Engineer: The target is a bacterial peroxiredoxin: MEKWVLQVMTGENWEHVLMMVKQNLERVDLKVVALGKAVVPLFAPGKVRQAMEEAVANGLNLEICTVSMEGAGLSGAELPKGATAQPGLVAISEARQQGYTYFVVA

The starting antibody Fv is: VH: EVQLVESGGGLVQPGGSLRLSCAASGFTFSDYGMSWVRQAPGKGLEWVASIIPAVDEIDYADSVKGRFTISADTSKNTAYLQMNSLRAEDTAVYYCARDSNYGFALDLWGQGTLVTVSS VL: DIQMTQSPSSLSASVGDRVTITCRASQDISDLLAWYQQKPGKAPKLLIYSADSLESGVPSRFSGSGSGTDFTLTISSLQPEDFATYYCQQTFKKPGTFGQGTKVEIK

Predicted structure:
Amino acid sequence: MEKWVLQVMTGENWEHVLMMVKQNLERVDLKVVALGKAVVPLFAPGKVRQAMEEAVANGLNLEICTVSMEGAGLSGAELPKGATAQPGLVAISEARQQGYTYFVVA
Amino acid sequence: EVQLVESGGGLVQPGGSLRLSCAASGFTFSDYGMSWVRQAPGKGLEWVASIIPAVDEIDYADSVKGRFTISADTSKNTAYLQMNSLRAEDTAVYYCARDSNYGFALDLWGQGTLVTVSS
Amino acid sequence: DIQMTQSPSSLSASVGDRVTITCRASQDISDLLAWYQQKPGKAPKLLIYSADSLESGVPSRFSGSGSGTDFTLTISSLQPEDFATYYCQQTFKKPGTFGQGTKVEIK
């Protein structure tokens, strides 16, 4: 099974990310790491949070950058169901060292 | 107090070596990436190398690959740049900088250390 | 590598002027652009990240805009301490390349 890690850094790209997840989650070991402004939509009620919680329930590994959360004033905020948090650069590097193919979704 | 302090710059002949240090304090060193950026006299900024200390992931600019080695000691909160086979065009102020985890901007910079490569 | 081109290379302005500096990327970098200020003999200082997000402690007279390939730094009312060289940097992918700089001088 192929292994992909998607780096998501802008909130404008969640539509493209969701499309990639929908198309590939059943056949790819898929990790999404949210950094920068991209963390913000994950903490508001809405389409992005709901879709990502559903994807996590179906096997997506969602990691959210703790440094980005702090910068956005979201320290201590409740994560999307099933998501995890750690420094985003560390998460991406760990995935690459574990053989994940690295993609930047701009 | 959150800061980065470089040391180790100086005068060296072409072909020589220097080791730069970047001491970090006031933040969790292993949560960030660290970069070296240089500035030749009267010139702009040039990225040189970066490391993610927690996982030892390293990248180099093509101009220094094979000659420079970046490393880190997380127990000492310090990054290093070993510079070998130095050339006149390596003459610059060398800054260390902390890589932000949101947008990869360099949000904290040291004061810089001067490296002069001259006969 | 992604090339970053700043314009103008230098400008002269008076205190109170509105100053605009532009930066163009050789490819689409989304909003992943940073702006830095550097005074002579000093390290660069981050002003703006992600095109339009103001770094903590930076005066509100600084603002950024743009997405894709074209970006702008604006100083709404230039102050004496704002005479410096300004750099953009794409933060989309490594190597995070810098523009050549724009020197803002007193008229």

Where do they meet?

Analyst: Numbering each chain sequentially, the heavy loops cover target Val67, Leu89 and the helix carrying Ser93, Arg96 and Gln97. The light chain reaches target Met9, Lys37 and Val104. Every structure and outcome here is computed, with no experimental confirmation.

Engineer: Would heavy N101H + light K93F give me a better binder?

Analyst: No, a worse one is predicted. Heavy Asn101 in CDR-H3 hydrogen-bonds to target Ser68, Gly88 and Leu89, while light Lys93 has no stable partner. The variant has no reliable pose, leaving the cause open.

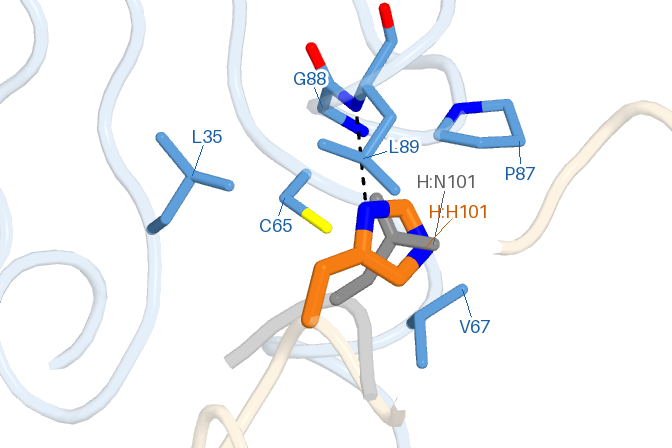
Heavy N101H near target Cys65, Val67 and Leu89, with old side chains gray, new ones orange and target residues blue. Throughout, dashed lines are the polar contacts of just the one model drawn; the discussion ignores those that don't recur across predictions.

Engineer: How does heavy F104H + light L32H change binding?

Analyst: It leaves predicted binding about as is. Heavy His104 keeps target Leu89 but loses phenylalanine's contacts with Gln7 and Met9, suggesting those are dispensable. Light His32 touches target Met9, as leucine does.

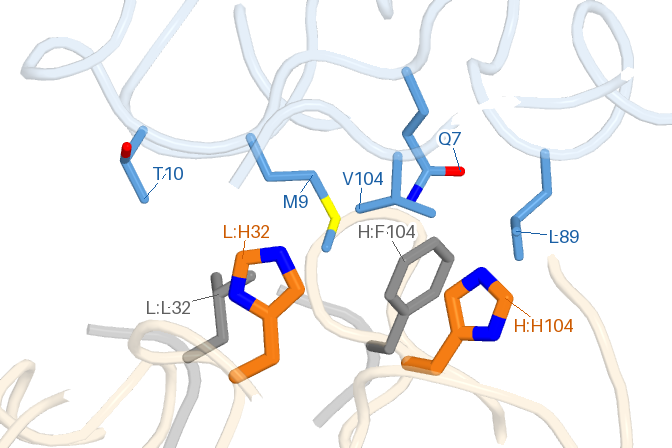
Heavy F104H + light L32H near target Gln7, Met9 and Leu89.

Engineer: What does heavy V55T + heavy F104L do?

Analyst: It greatly enhances predicted binding and becomes the running best. In CDR-H2, threonine keeps valine's shape and contacts while adding a hydrogen bond to target Ser93. Heavy Leu104 makes no lasting contact here. The new bond may explain the gain, but neither mutation is isolated.

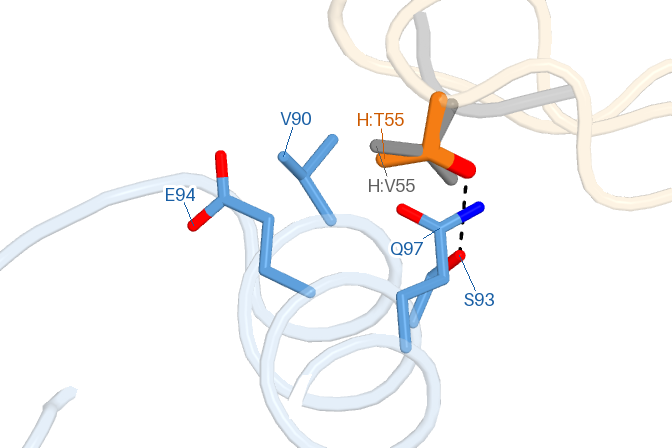
Heavy V55T near target Ser93 and Gln97.

Engineer: Which direction does binding move with heavy S30M + heavy S100V?

Analyst: Sharply downward, by prediction. These serines only graze target Val90 and Leu89, respectively. Larger, nonpolar replacements might disturb the loops, but no dependable pose shows how.

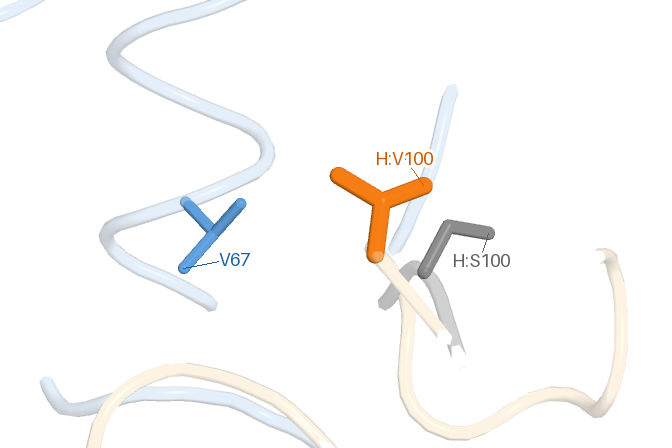
Heavy S100V near target Val67, overlaid on the earlier pose.

Engineer: Is heavy D31E + heavy G33N + light D52E beneficial?

Analyst: No, it is predicted to be highly detrimental, with the pose unresolved. Heavy Asp31 rests on target Pro87, heavy Gly33 skims Leu89, and light Asp52 now lacks a regular partner. Both acids keep their charge, so added bulk is a possible cause.

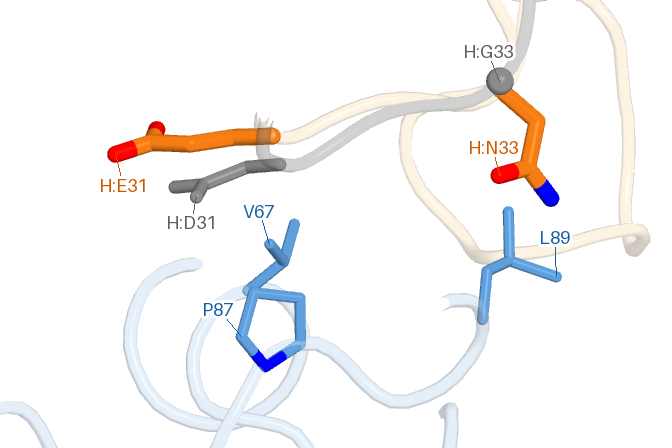
Heavy D31E + G33N near target Val67, Pro87 and Leu89, overlaid on the earlier pose.

Engineer: Suppose I introduce heavy G33L + T55Q + S100M + Y102E. What happens?

Analyst: Predicted binding decreases steeply, and no clear pose emerges. The variant enlarges two small residues beside target Leu89, removes the threonine hydroxyl bonded to Ser93, and swaps the ring against Gly36 for an acid. Any of these could matter.

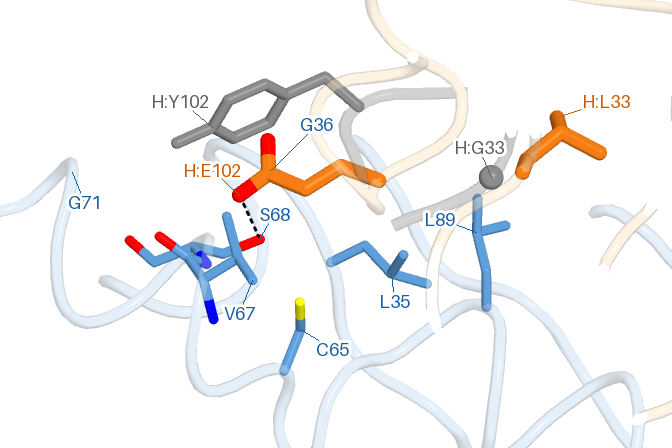
Heavy Y102E + G33L near target Gly36, Ser68 and Leu89.

Engineer: Would heavy D31Q + N101H + Y102W + light F92I be an improvement?

Analyst: No, the prediction is far worse. Heavy Gln31 retains target Pro87. Heavy His101 bonds to target Ser68 but loses asparagine's hold on Gly88 and Leu89, and heavy Trp102 trades Gly36 for a backbone bond to Gln7. Light Ile92 merely brushes target Tyr102. A looser CDR-H3 grip may be responsible.

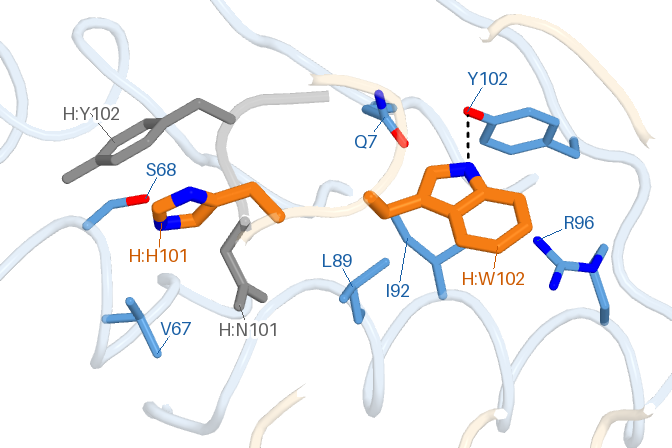
Heavy N101H + Y102W near target Gln7, Ser68 and Leu89.

Engineer: How does heavy D99I + N101H + light K93F affect binding?

Analyst: It boosts predicted binding, giving a new running best. Heavy Ile99 packs against target Leu89, which aspartate only grazes, and nonpolar against nonpolar makes chemical sense. Heavy His101 bonds to target Ser68 and, backbone to backbone, to Leu89. Light Phe93 has no settled contact here. The latter two mutations fare worse in the starting design, so context seems to matter, whether from heavy Ile99 or the mutations already carried forward.

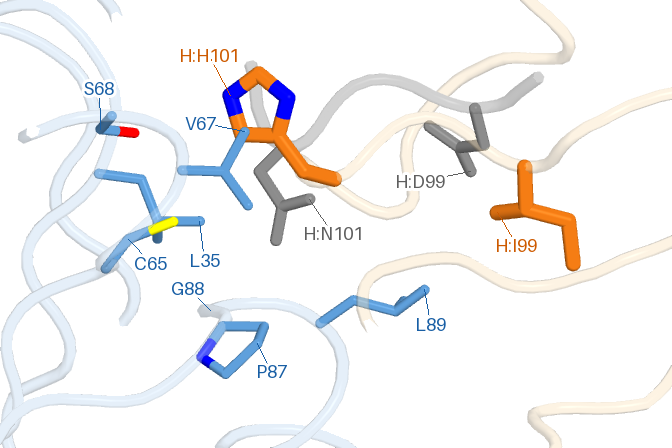
Heavy N101H + D99I near target Val67, Ser68 and Leu89.

Engineer: What is the effect of heavy D31M + I52S?

Analyst: It severely impairs predicted binding. Heavy Asp31 lies against target Val67 and Pro87, and heavy Ile52 against Leu89 and Ser93. Serine would offer less nonpolar cover, but without a trustworthy pose that is a guess.

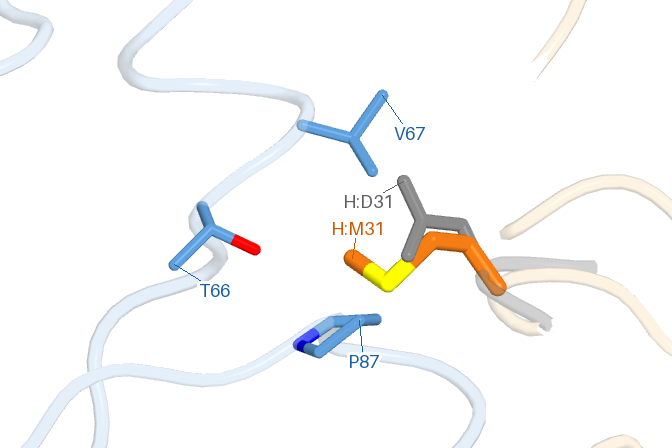
Heavy D31M near target Val67 and Pro87, overlaid on the earlier pose.

Engineer: Which way does binding go with heavy Y102F + G103K + light F92L?

Analyst: Far downward in the prediction, and the pose shifts. Heavy residue 102 leaves target Gln7 and Met9 for Gly36, Lys37 and the Ser68 helix. Heavy Lys103 finds no partner, whereas glycine skims target Leu89. Light residue 92 moves from target Tyr102 to Val104. Heavy His101 loses its backbone bond to Leu89, so the new packing may come at the loop's expense.

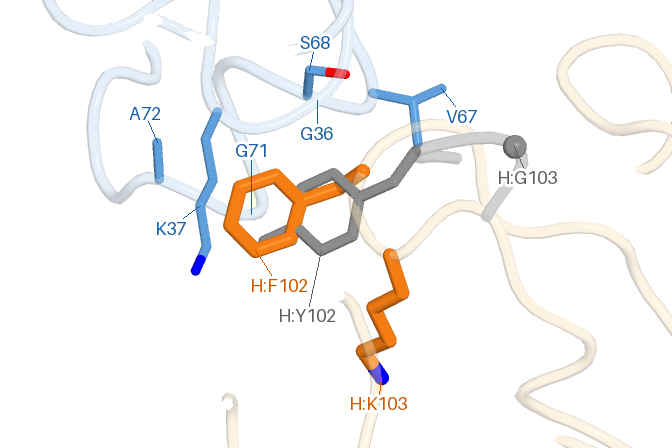
Heavy Y102F + G103K near target Gly36, Lys37 and Ser68, with the old binder overlaid on the new pose.

Engineer: Does heavy E57D + I99Y + H101F help engagement?

Analyst: No, it is modelled as very detrimental. The shorter heavy Asp57 still bonds to target Ser93 but loses the Arg96 salt bridge. Heavy Tyr99 keeps target Leu89. Heavy Phe101 packs against target Leu35, Gly88 and Leu89 without histidine's hydrogen bonds. Packing apparently fails to replace the polar links.

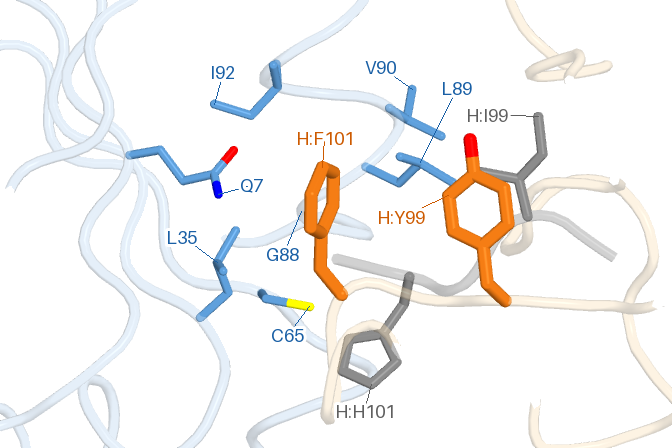
Heavy H101F + I99Y near target Leu35, Gly88 and Leu89.

Engineer: If I introduce heavy D31F + E57M + H101D + light F92K, what happens?

Analyst: Expected binding falls heavily, with no credible pose. Heavy Met57 cannot form the salt bridge to target Arg96, and heavy Phe31 adds bulk by Pro87. Heavy Asp101 and light Lys92 bring charges to positions that pack against target Val67 and Tyr102. Their separate effects are unknown.

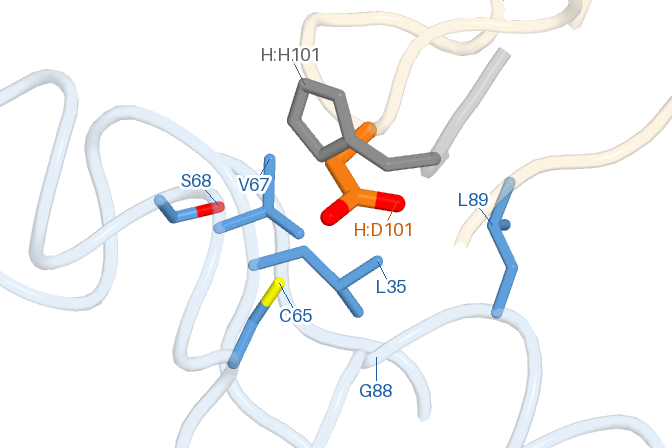
Heavy H101D near target Val67, Ser68 and Leu89.

Engineer: Would heavy I58T + light S53D + F92L + K94I give me a better binder?

Analyst: Yes, a far better one by prediction, and it becomes the running best. Light Asp53 in CDR-L2 forms a salt bridge with target Lys37, where serine has no partner. Light Ile94 removes a positive charge near target Arg96. Light Leu92 touches target Tyr102 more lightly than phenylalanine, and heavy residue 58 stays out of contact. Heavy His101 gains packing on target Pro87 and Gly88 but loses its Leu89 backbone bond. Better charge matching is a plausible reason, though no mutation is isolated.

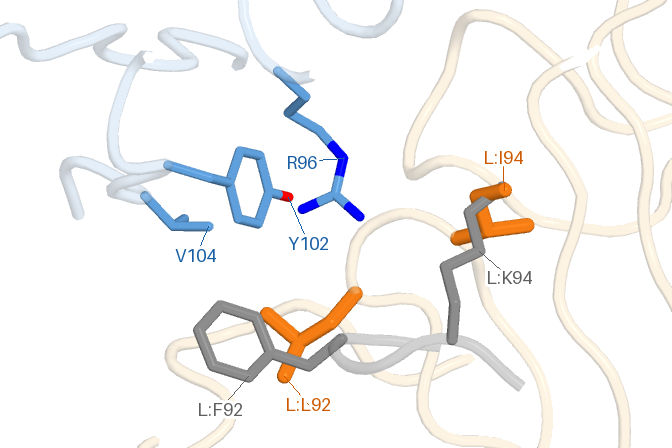
Light F92L + K94I near target Arg96, Tyr102 and Val104.

Engineer: How does heavy D31N + Y102I + light L32Y + L92R change binding?

Analyst: It erodes predicted binding. Heavy Asn31 keeps aspartate's contacts, but heavy Ile102 loses tyrosine's packing and hydrogen bond at target Ser68. Light Tyr32 adds target Met9, light Arg92 just grazes Val104, and light Phe93 loses the contacts it now has with Leu89 and Ile92. The losses seem to outweigh the addition.

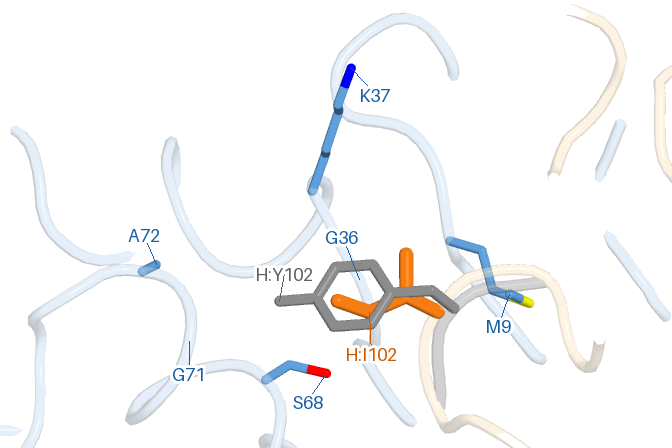
Heavy Y102I near target Gly36 and Ser68.

Engineer: What does heavy Y32R + G33Y + light L32K + Y49F do?

Analyst: It badly impairs predicted binding and leaves the pose uncertain. Heavy Tyr32 and light Leu32 cover target Val67 and Val104, nonpolar partners that probably suit charges poorly. Heavy Tyr33 may crowd target Leu89. Light Tyr49, in the framework, only skims target Lys37.

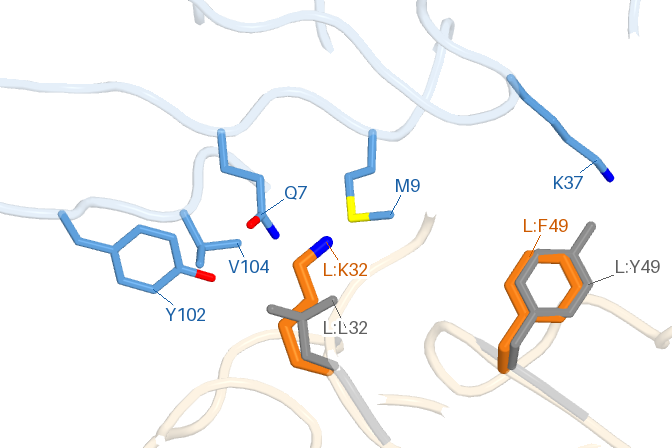
Light L32K + Y49F near target Lys37 and Val104, overlaid on the earlier pose.

Engineer: Which direction does binding move with heavy D31Y + E57F?

Analyst: Downward, in the prediction. Heavy Tyr31 keeps target Val67 and Pro87, but heavy Phe57 loses both the Ser93 hydrogen bond and the Arg96 salt bridge, which is the likelier cause.

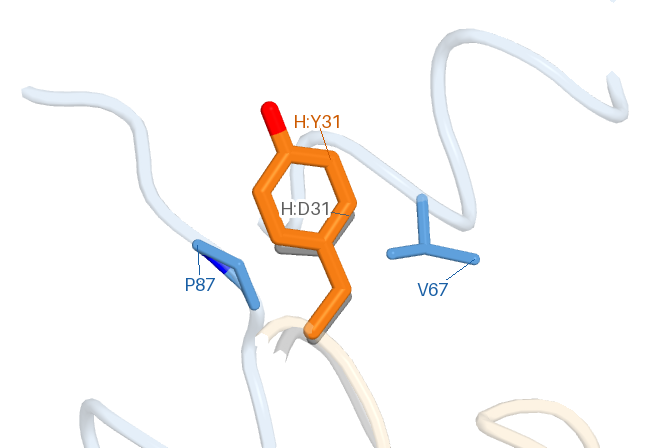
Heavy D31Y near target Val67 and Pro87.

Engineer: Which design is best overall?

Analyst: The one carrying heavy V55T + I58T + D99I + N101H + F104L and light S53D + F92L + K93F + K94I. It has a confident modelled interface and is predicted to bind far better than the start: VH: EVQLVESGGGLVQPGGSLRLSCAASGFTFSDYGMSWVRQAPGKGLEWVASIIPATDETDYADSVKGRFTISADTSKNTAYLQMNSLRAEDTAVYYCARISHYGLALDLWGQGTLVTVSS VL: DIQMTQSPSSLSASVGDRVTITCRASQDISDLLAWYQQKPGKAPKLLIYSADDLESGVPSRFSGSGSGTDFTLTISSLQPEDFATYYCQQTLFIPGTFGQGTKVEIK

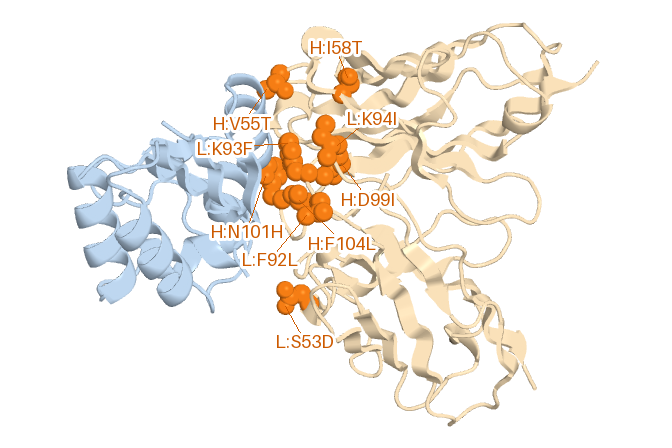
The final complex, with the target pale blue, the binder pale orange and mutated side chains as orange spheres.

Engineer: What does this target want from a binder?

Analyst: The predictions favor nonpolar cover for target Leu89, supplied by heavy Ile99, heavy Leu104 and light Phe93, and for Val67 and Val104, supplied by heavy Tyr32 and light Leu32. Heavy 101 suits a side chain that both packs and offers hydrogen bonding, and heavy Tyr102 lies against target Gly36 and Ser68.

Around that core, they favor a small hydroxyl at heavy 55 for target Ser93, glutamate's reach at heavy 57 for Arg96, and an acid at light 53 for Lys37.

They disfavor enlarging heavy Gly33 or Ser100, replacing heavy Asp31, Glu57 or Tyr102, and placing charges against the nonpolar patches or lysine near target Arg96. These lessons come from combined mutations, so each single-position preference remains an inference.